# Mutations at the interface of a nanobody with a MarR family regulator

The surface covered by the nanobody was a largely helical face of a MarR family transcriptional regulator from Ligilactobacillus, with a mixture of hydrophobic, polar and acidic side chains. Structures and binding effects alike were evaluated by computation rather than measured.

Target sequence: MDNMNKSTIEYLVAKFNRKIRLSLNRELLKYGLNEANFYYLFVVINNPGINQVQMIKLLDREQSIVTKQISNLVKNGWLEKRKSTTDHRQTELYPTSKTLDNIDDITEITEKVSAEVTSNLSEKESATLQKLLQKVL

Starting nanobody (VHH, 119 residues): EVQLVESGGGVVQPGRSLRLSCAASGFVFSIFRMSWVRQAPGKGLEWIGDIRANGKTKYNPSLKSLVTISRDDSTNTLYLQMNSLRAEDTAIYYCAKIDYGGFPDIDLWGKGTLVTVSS

Predicted complex (target, then binder):
Amino acid sequence: MDNMNKSTIEYLVAKFNRKIRLSLNRELLKYGLNEANFYYLFVVINNPGINQVQMIKLLDREQSIVTKQISNLVKNGWLEKRKSTTDHRQTELYPTSKTLDNIDDITEITEKVSAEVTSNLSEKESATLQKLLQKVL
Amino acid sequence: EVQLVESGGGVVQPGRSLRLSCAASGFVFSIFRMSWVRQAPGKGLEWIGDIRANGKTKYNPSLKSLVTISRDDSTNTLYLQMNSLRAEDTAIYYCAKIDYGGFPDIDLWGKGTLVTVSS
Repeated sequence: MDNMNKSTIEYLVAKFNRKIRLSLNRELLKYGLNEANFYYLFVVINNPGINQVQMIKLLDREQSIVTKQISNLVKNGWLEKRKSTTDHRQTELYPTSKTLDNIDDITEITEKVSAEVTSNLSEKESATLQKLLQKVL
Repeated sequence: EVQLVESGGGVVQPGRSLRLSCAASGFVFSIFRMSWVRQAPGKGLEWIGDIRANGKTKYNPSLKSLVTISRDDSTNTLYLQMNSLRAEDTAIYYCAKIDYGGFPDIDLWGKGTLVTVSS
């Protein structure tokens, strides 16, 4: 008996993630950001002076991908690099005024997307979903 | 190391006002959203409100008329003004640093300050 169905957790999470990514990309376009790089701003603003090694570890992604996204965010004026005063081989990352001026609006976008993708849930159901996802992760 | 130290709690009569303070250190206070939460005896955490770096506030709808959150970036201090206090406002009050892209984590705040509203 073939019990294959589209309701498996893995399939559902993949569809949910795609729904989120599409909405994020649409909302972030006006900033020249997308679902793949906007979170780097949150990481750096939360941890001013974070170095690239720490960024790679925290994001749990391939070094080449992280390095490329950081370079693009620096080039586009979102982040700045400074040489570490304690280890001159390390570059420290700081948010620019562009990030500081826009981060609350970007945060509102993430909240809007979250509300949009869970719009069929009650507030209680949304809170439960968040708790269950935190428990798995 | 992030440190948040709440103060200003104590015993207060119903109907009175109280202002709580939160002294912050170990991070760049002026760029972060800050929050106040409370925990009444035997209950879970209740969000009171938050304040953004630019000073914009958002409040729990059930508390909006009773509370005001403010910040002084020159002294790295967060404030909670509470008015018309009632017995149900008895709780431990905590301030929290809100990381961008996440929710407050109680492990990022201190031991809190106790407010007891009784006659």

Residues were numbered sequentially along each chain, not by an antibody scheme, and belong to the nanobody unless assigned to the target.

In the starting CDR1, I31 lay against target I45 and L100, F32 met target N46, and R33 formed a salt bridge with target E111. In CDR2, R52 rested on target D104 and E108, pairing with the charge of the latter. In CDR3, D99 contacted target N46, while Y100 sat against target F42, I45 and I103 and hydrogen-bonded through its backbone to target N46.

## 1. I31→Y

Predicted binding by the I31→Y mutant surpassed that of the starting design. Tyrosine kept the contacts with target I45 and L100 and also reached target P48, in a loop, and P95, in a strand. Aromatic rings pack well against proline, so this wider coverage probably explained the gain. Elsewhere, R52 gained a salt bridge with target D105 but stopped packing against target E108, and D99 drew away from target N46. This mutant became the working design.

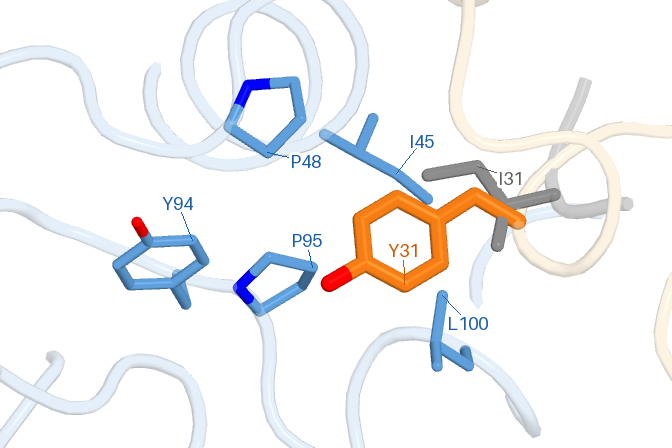
I31→Y, with the old side chain in gray, the new one in orange, and target I45, P48, Y94, P95 and L100 in blue. The close-ups each come from a single predicted structure, whose polar contacts are dashed; the description keeps to bonds found in a majority of the models.

## 2. A53→R

The mutation A53→R enhanced predicted binding. Alanine at this CDR2 position had only grazed target D104, whereas arginine lay against target L100 and hydrogen-bonded to its backbone. The long side chain appeared to bridge a gap, supplying both a nonpolar stem and a hydrogen-bond donor. R53 was carried forward.

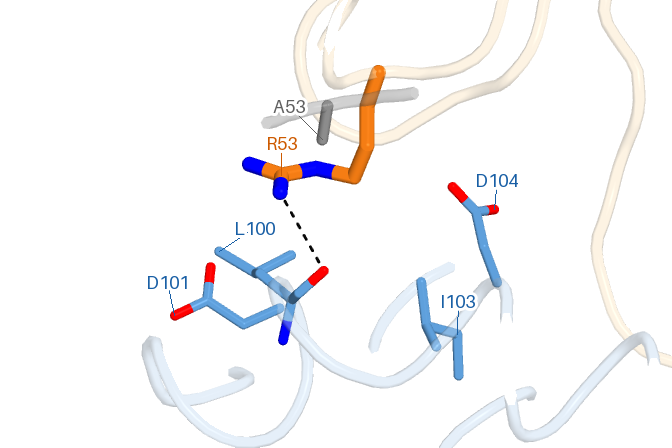
A53→R beside target L100, D101, I103 and D104.

## 3. Y31→H and R53→F

Relative to the working design, Y31→H with R53→F was predicted to make a far poorer binder. Y31 had covered target I45, P48, P95 and L100, and R53 had bonded to the target backbone, but the mutant could not be placed reliably enough to compare contacts. Histidine offers a smaller ring and phenylalanine has no side-chain donor, so either could have contributed. Neither was kept.

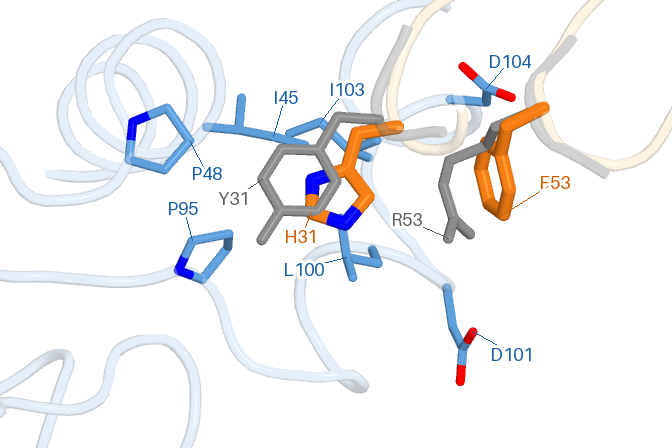
Y31→H and R53→F with target I45, P48, P95, L100 and nearby residues.

## 4. Y100→Q

With Y100→Q, the nanobody was expected to bind much worse than the working design. The tyrosine had occupied a hydrophobic patch formed by the helical target residues F42, I45 and I103, and no dependable arrangement of the complex emerged without it. A flexible, polar glutamine was presumably a poor substitute for the broad ring. Y100 was retained.

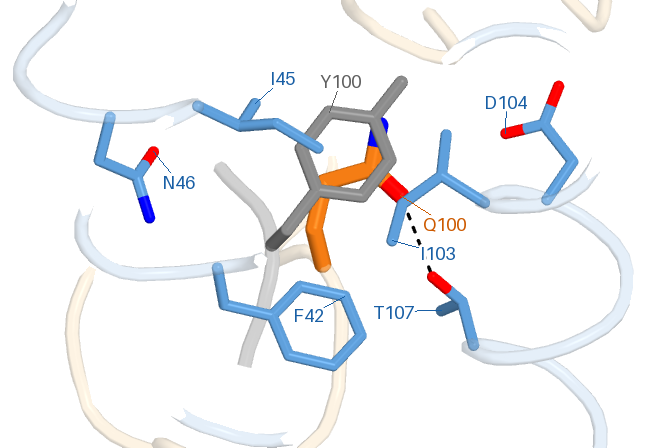
Y100→Q among target F42, I45, N46, I103, D104 and T107.

## 5. I98→M and D99→A

The form carrying I98→M and D99→A performed better than the working design in the predictions. Neither isoleucine nor methionine at CDR3 position 98 made lasting contact with the target. D99 lay against target N46 again in the working design, and alanine only brushed it. The contacts did not explain the gain. Removing a negative charge near an acidic target may have helped, as may a change in loop shape, but the two mutations were not separated. Both were carried forward.

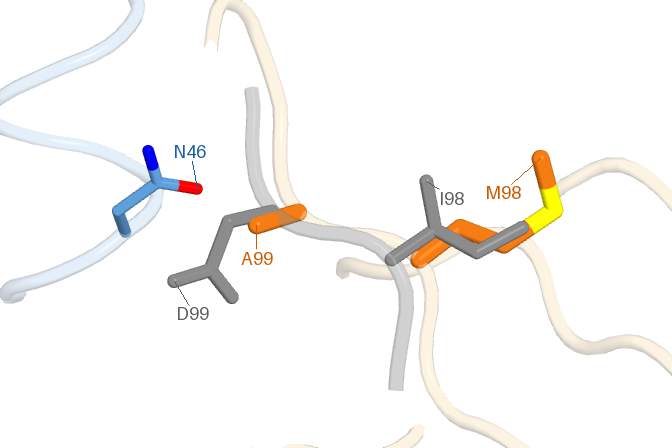
I98→M and D99→A with target N46.

## 6. K58→P and G101→W

For K58→P with G101→W, the prediction was greatly weakened binding relative to the working design. Proline lost the marginal contact of CDR2 residue K58 with target E108. In CDR3, the backbone hydrogen bond from G101 to target Y39 gave way to tryptophan packing against target F38, Y39 and F42. The nanobody shifted, with R53 gaining a salt bridge to target D101 and F103 leaving target Q130 and Q134. The bulky ring may have displaced CDR3, although proline could also have distorted the backbone. Both mutations were discarded.

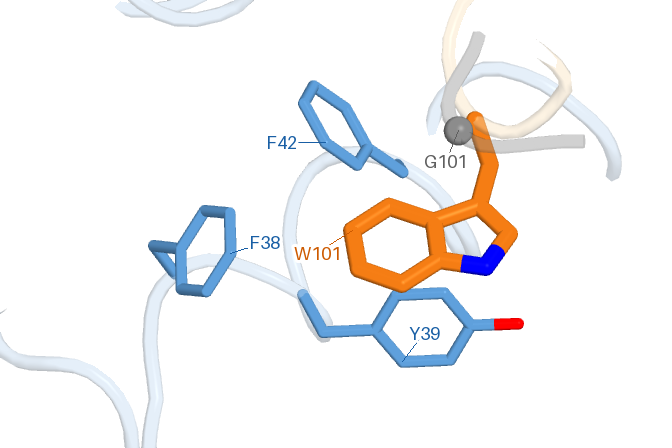
G101→W against target F38, Y39 and F42.

## 7. F32→S and Y100→E

Computed binding by the F32→S, Y100→E mutant trailed far behind that of the working design. The two rings had together covered target F42, I45, N46 and I103, and the mutant's position on the target was uncertain. Loss of aromatic surface and a new charge at a hydrophobic patch were plausible causes, in unknown proportions. The working design was unchanged.

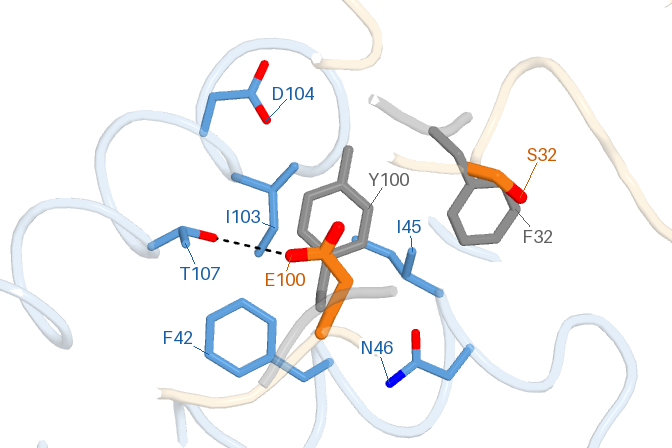
F32→S and Y100→E with target F42, I45, N46, I103, D104 and T107.

## 8. G101→D

Introducing G101→D severely impaired modelled binding. Aspartate made only glancing contact with target Y39 and F42, and the backbone hydrogen bond was lost. F32 also left target N46, Y100 left target F42, and R53 lost its bond to target L100. New salt bridges from R33, R52 and R53 to target D104, D105 and D101, respectively, apparently could not offset the disturbed fit. Glycine was kept.

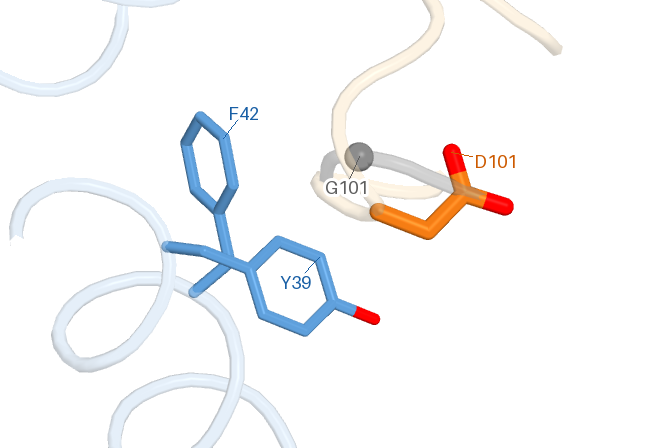
G101→D next to target Y39 and F42.

## 9. R53→A

The reversion R53→A was predicted to leave the nanobody a poorer binder than the working design. Alanine merely skimmed target L100 and D104, giving up the arginine's packing and its hydrogen bond to the target backbone. R33 and Y100 gained polar contacts with target D104, and R52 with target D105, but these did not appear to compensate. The result agreed with mutant 2, and R53 stayed.

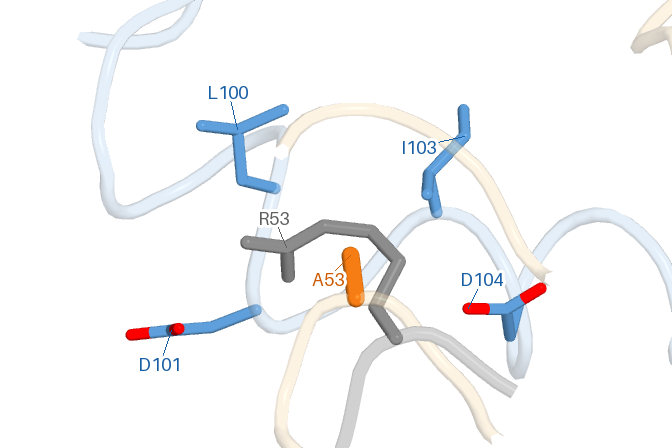
R53→A beside target L100, D101, I103 and D104.

## 10. R33→E

With R33→E, the nanobody was expected to bind far worse. In the working design R33 rested against target D104, whereas glutamate found no stable partner. The charge reversal probably caused repulsion from the acidic helical surface bearing target D104 and E111, in addition to removing a contact. It was not adopted.

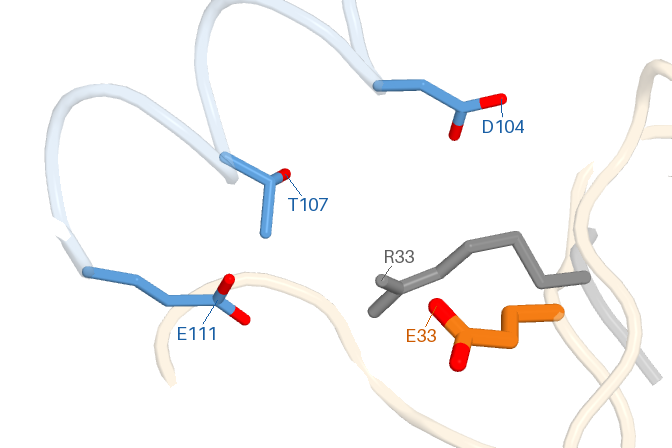
R33→E with target D104, T107 and E111.

## 11. Y31→L and F32→Y

The form with Y31→L and F32→Y performed much worse in the computation than the working design. Leucine held on to target L100 but lost target I45, P48 and P95. Y32 hydrogen-bonded to the backbone of target I45 in place of the phenylalanine's packing against target I45 and N46. One hydrogen bond seemed a poor exchange for so much CDR1 packing, though neither mutation could be blamed individually. Both were dropped.

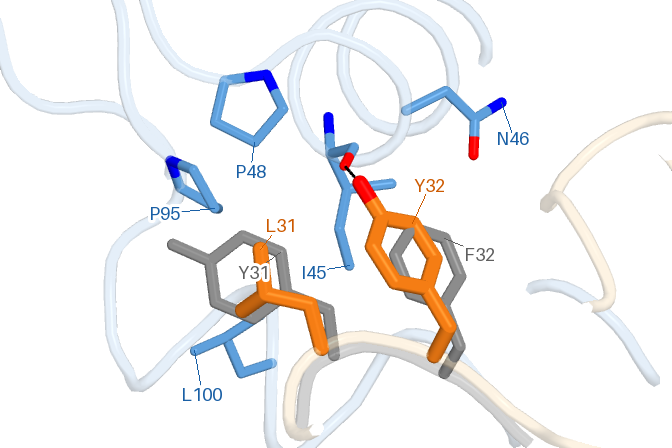
Y31→L and F32→Y with target I45, N46, P48, P95 and L100.

## 12. R52→N and I106→F

For R52→N with I106→F, predicted binding was weakened relative to the working design. The shorter, neutral asparagine still met target D104 but lost both the packing and the salt bridge with target E108. Position 106, in CDR3, had no persistent target contact before or after. The lost charge pair was the more visible explanation, but an indirect effect of F106 could not be excluded. Neither mutation was retained.

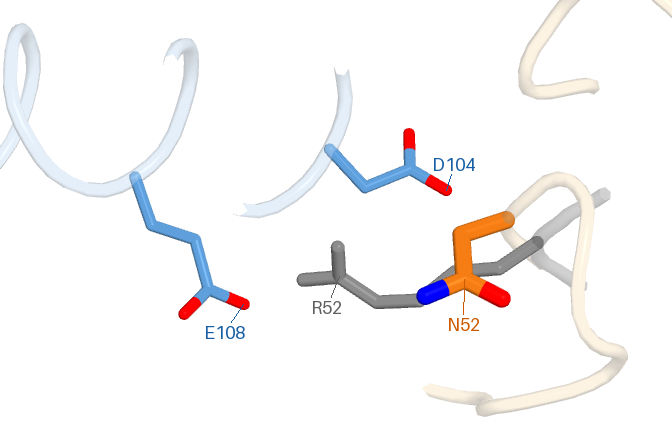
R52→N near target D104 and E108.

## 13. F32→L

Modelled binding by the F32→L mutant fell short of that of the working design. Leucine scarcely reached target I45 and N46, suggesting that hydrophobicity alone could not replace the size and flat face of phenylalanine. V28 gained contact with target P48 and Y100 a hydrogen bond to target D104, but the nanobody's D105 came close to the like-charged target E111. F32 was kept.

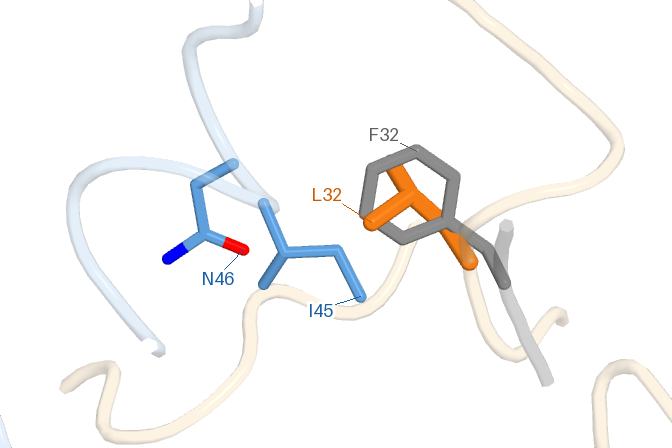
F32→L beside target I45 and N46.

## 14. G101→A

The mutation G101→A strongly impaired predicted binding. Alanine packed against target Y39 and F42, but the backbone hydrogen bond to target Y39 disappeared. So large a penalty for one methyl group suggested that the loop needed either a very close approach or a backbone conformation favored by glycine. The mutation was rejected.

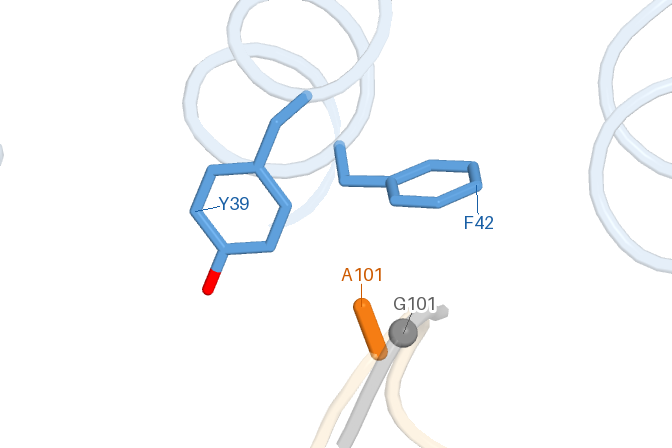
G101→A against target Y39 and F42.

## 15. F103→T

Against the working design, F103→T was predicted to leave binding essentially unchanged. This CDR3 phenylalanine had lain against the helical target residues Q130 and Q134, while threonine kept only a faint contact with the first. Packing against these flexible, polar side chains apparently contributed little. With no gain from the change, F103 remained.

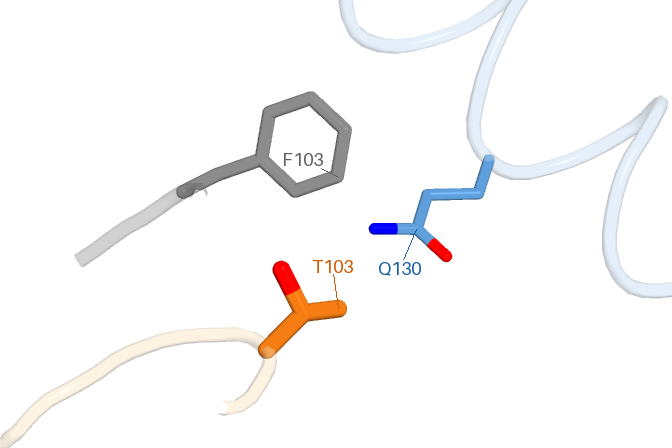
F103→T near target Q130, with the previous nanobody superimposed on the new pose.

## 16. Y31→I and R33→L

With Y31→I and R33→L, the nanobody was expected to bind far worse than the working design. No trustworthy model of the complex was obtained. The mutations removed the ring that had reached target P48 and P95 and the positive charge beside target D104. Mutants 1 and 10 suggested that both positions mattered, but their shares here were unresolved. Neither change was carried forward.

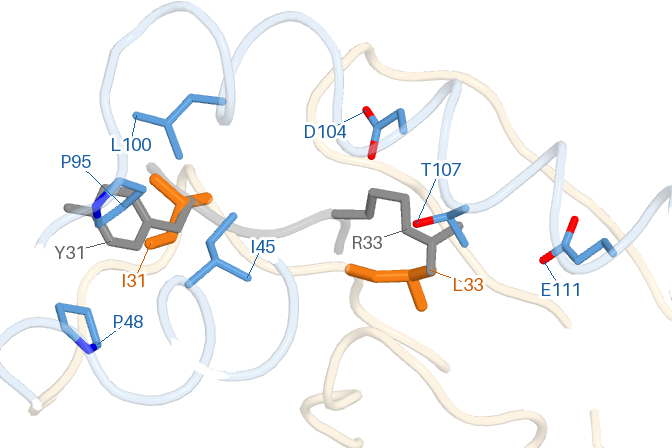
Y31→I and R33→L with target I45, P48, P95, L100, D104, T107 and E111.

## 17. G101→W

The form carrying G101→W alone performed far worse than the working design in the predictions. Tryptophan settled against target V43, the backbone hydrogen bond to target Y39 was lost, and F103 parted from target Q130. This mutation was thus sufficient for a large predicted loss without the proline of mutant 6, probably because it too disrupted the close fit of the loop. G101 was retained.

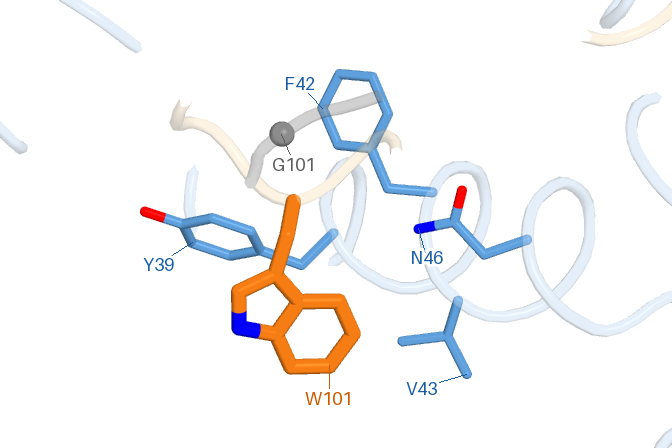
G101→W with target Y39, F42, V43 and N46.

## Final design and target preferences

The best design overall was mutant 5, which carried I31→Y, A53→R, I98→M and D99→A. Its predicted binding was far better than that of the starting design, and its interface was modelled with confidence.

Final sequence: EVQLVESGGGVVQPGRSLRLSCAASGFVFSYFRMSWVRQAPGKGLEWIGDIRRNGKTKYNPSLKSLVTISRDDSTNTLYLQMNSLRAEDTAIYYCAKMAYGGFPDIDLWGKGTLVTVSS

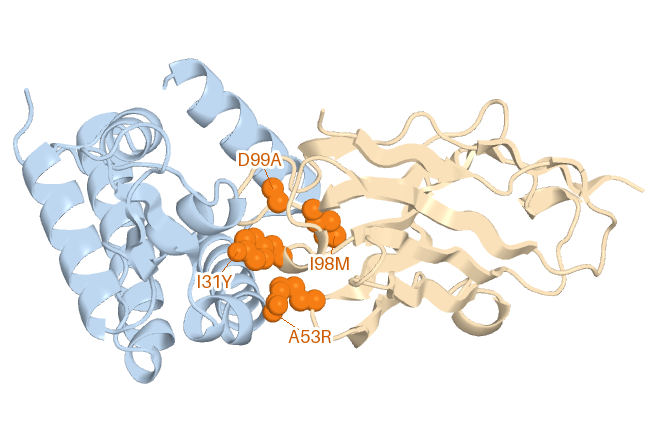
The final complex, with the target in pale blue, the nanobody in pale orange and the side chains that differ from the start as orange spheres.

The predictions favored aromatic side chains around target I45: tyrosine at 31 to reach target P48 and P95, phenylalanine at 32 against target I45 and N46, and tyrosine at 100 over target F42, I45 and I103. Along the acidic helical surface they favored arginines, with R33 on target D104, R53 bonded to the backbone of target L100 and, on less direct evidence, R52 paired with target E108. Glycine was strongly preferred at 101, where alanine, aspartate and tryptophan each abolished the backbone hydrogen bond to target Y39. M98 and A99 were favored as a pair, and position 103 tolerated threonine.

The predictions disfavored smaller or more polar replacements for the three central aromatics, a negative charge at 33, shortening of the interface arginines, and every side chain tried at 101. Additional salt bridges did not rescue mutants that had lost central packing or backbone hydrogen bonds.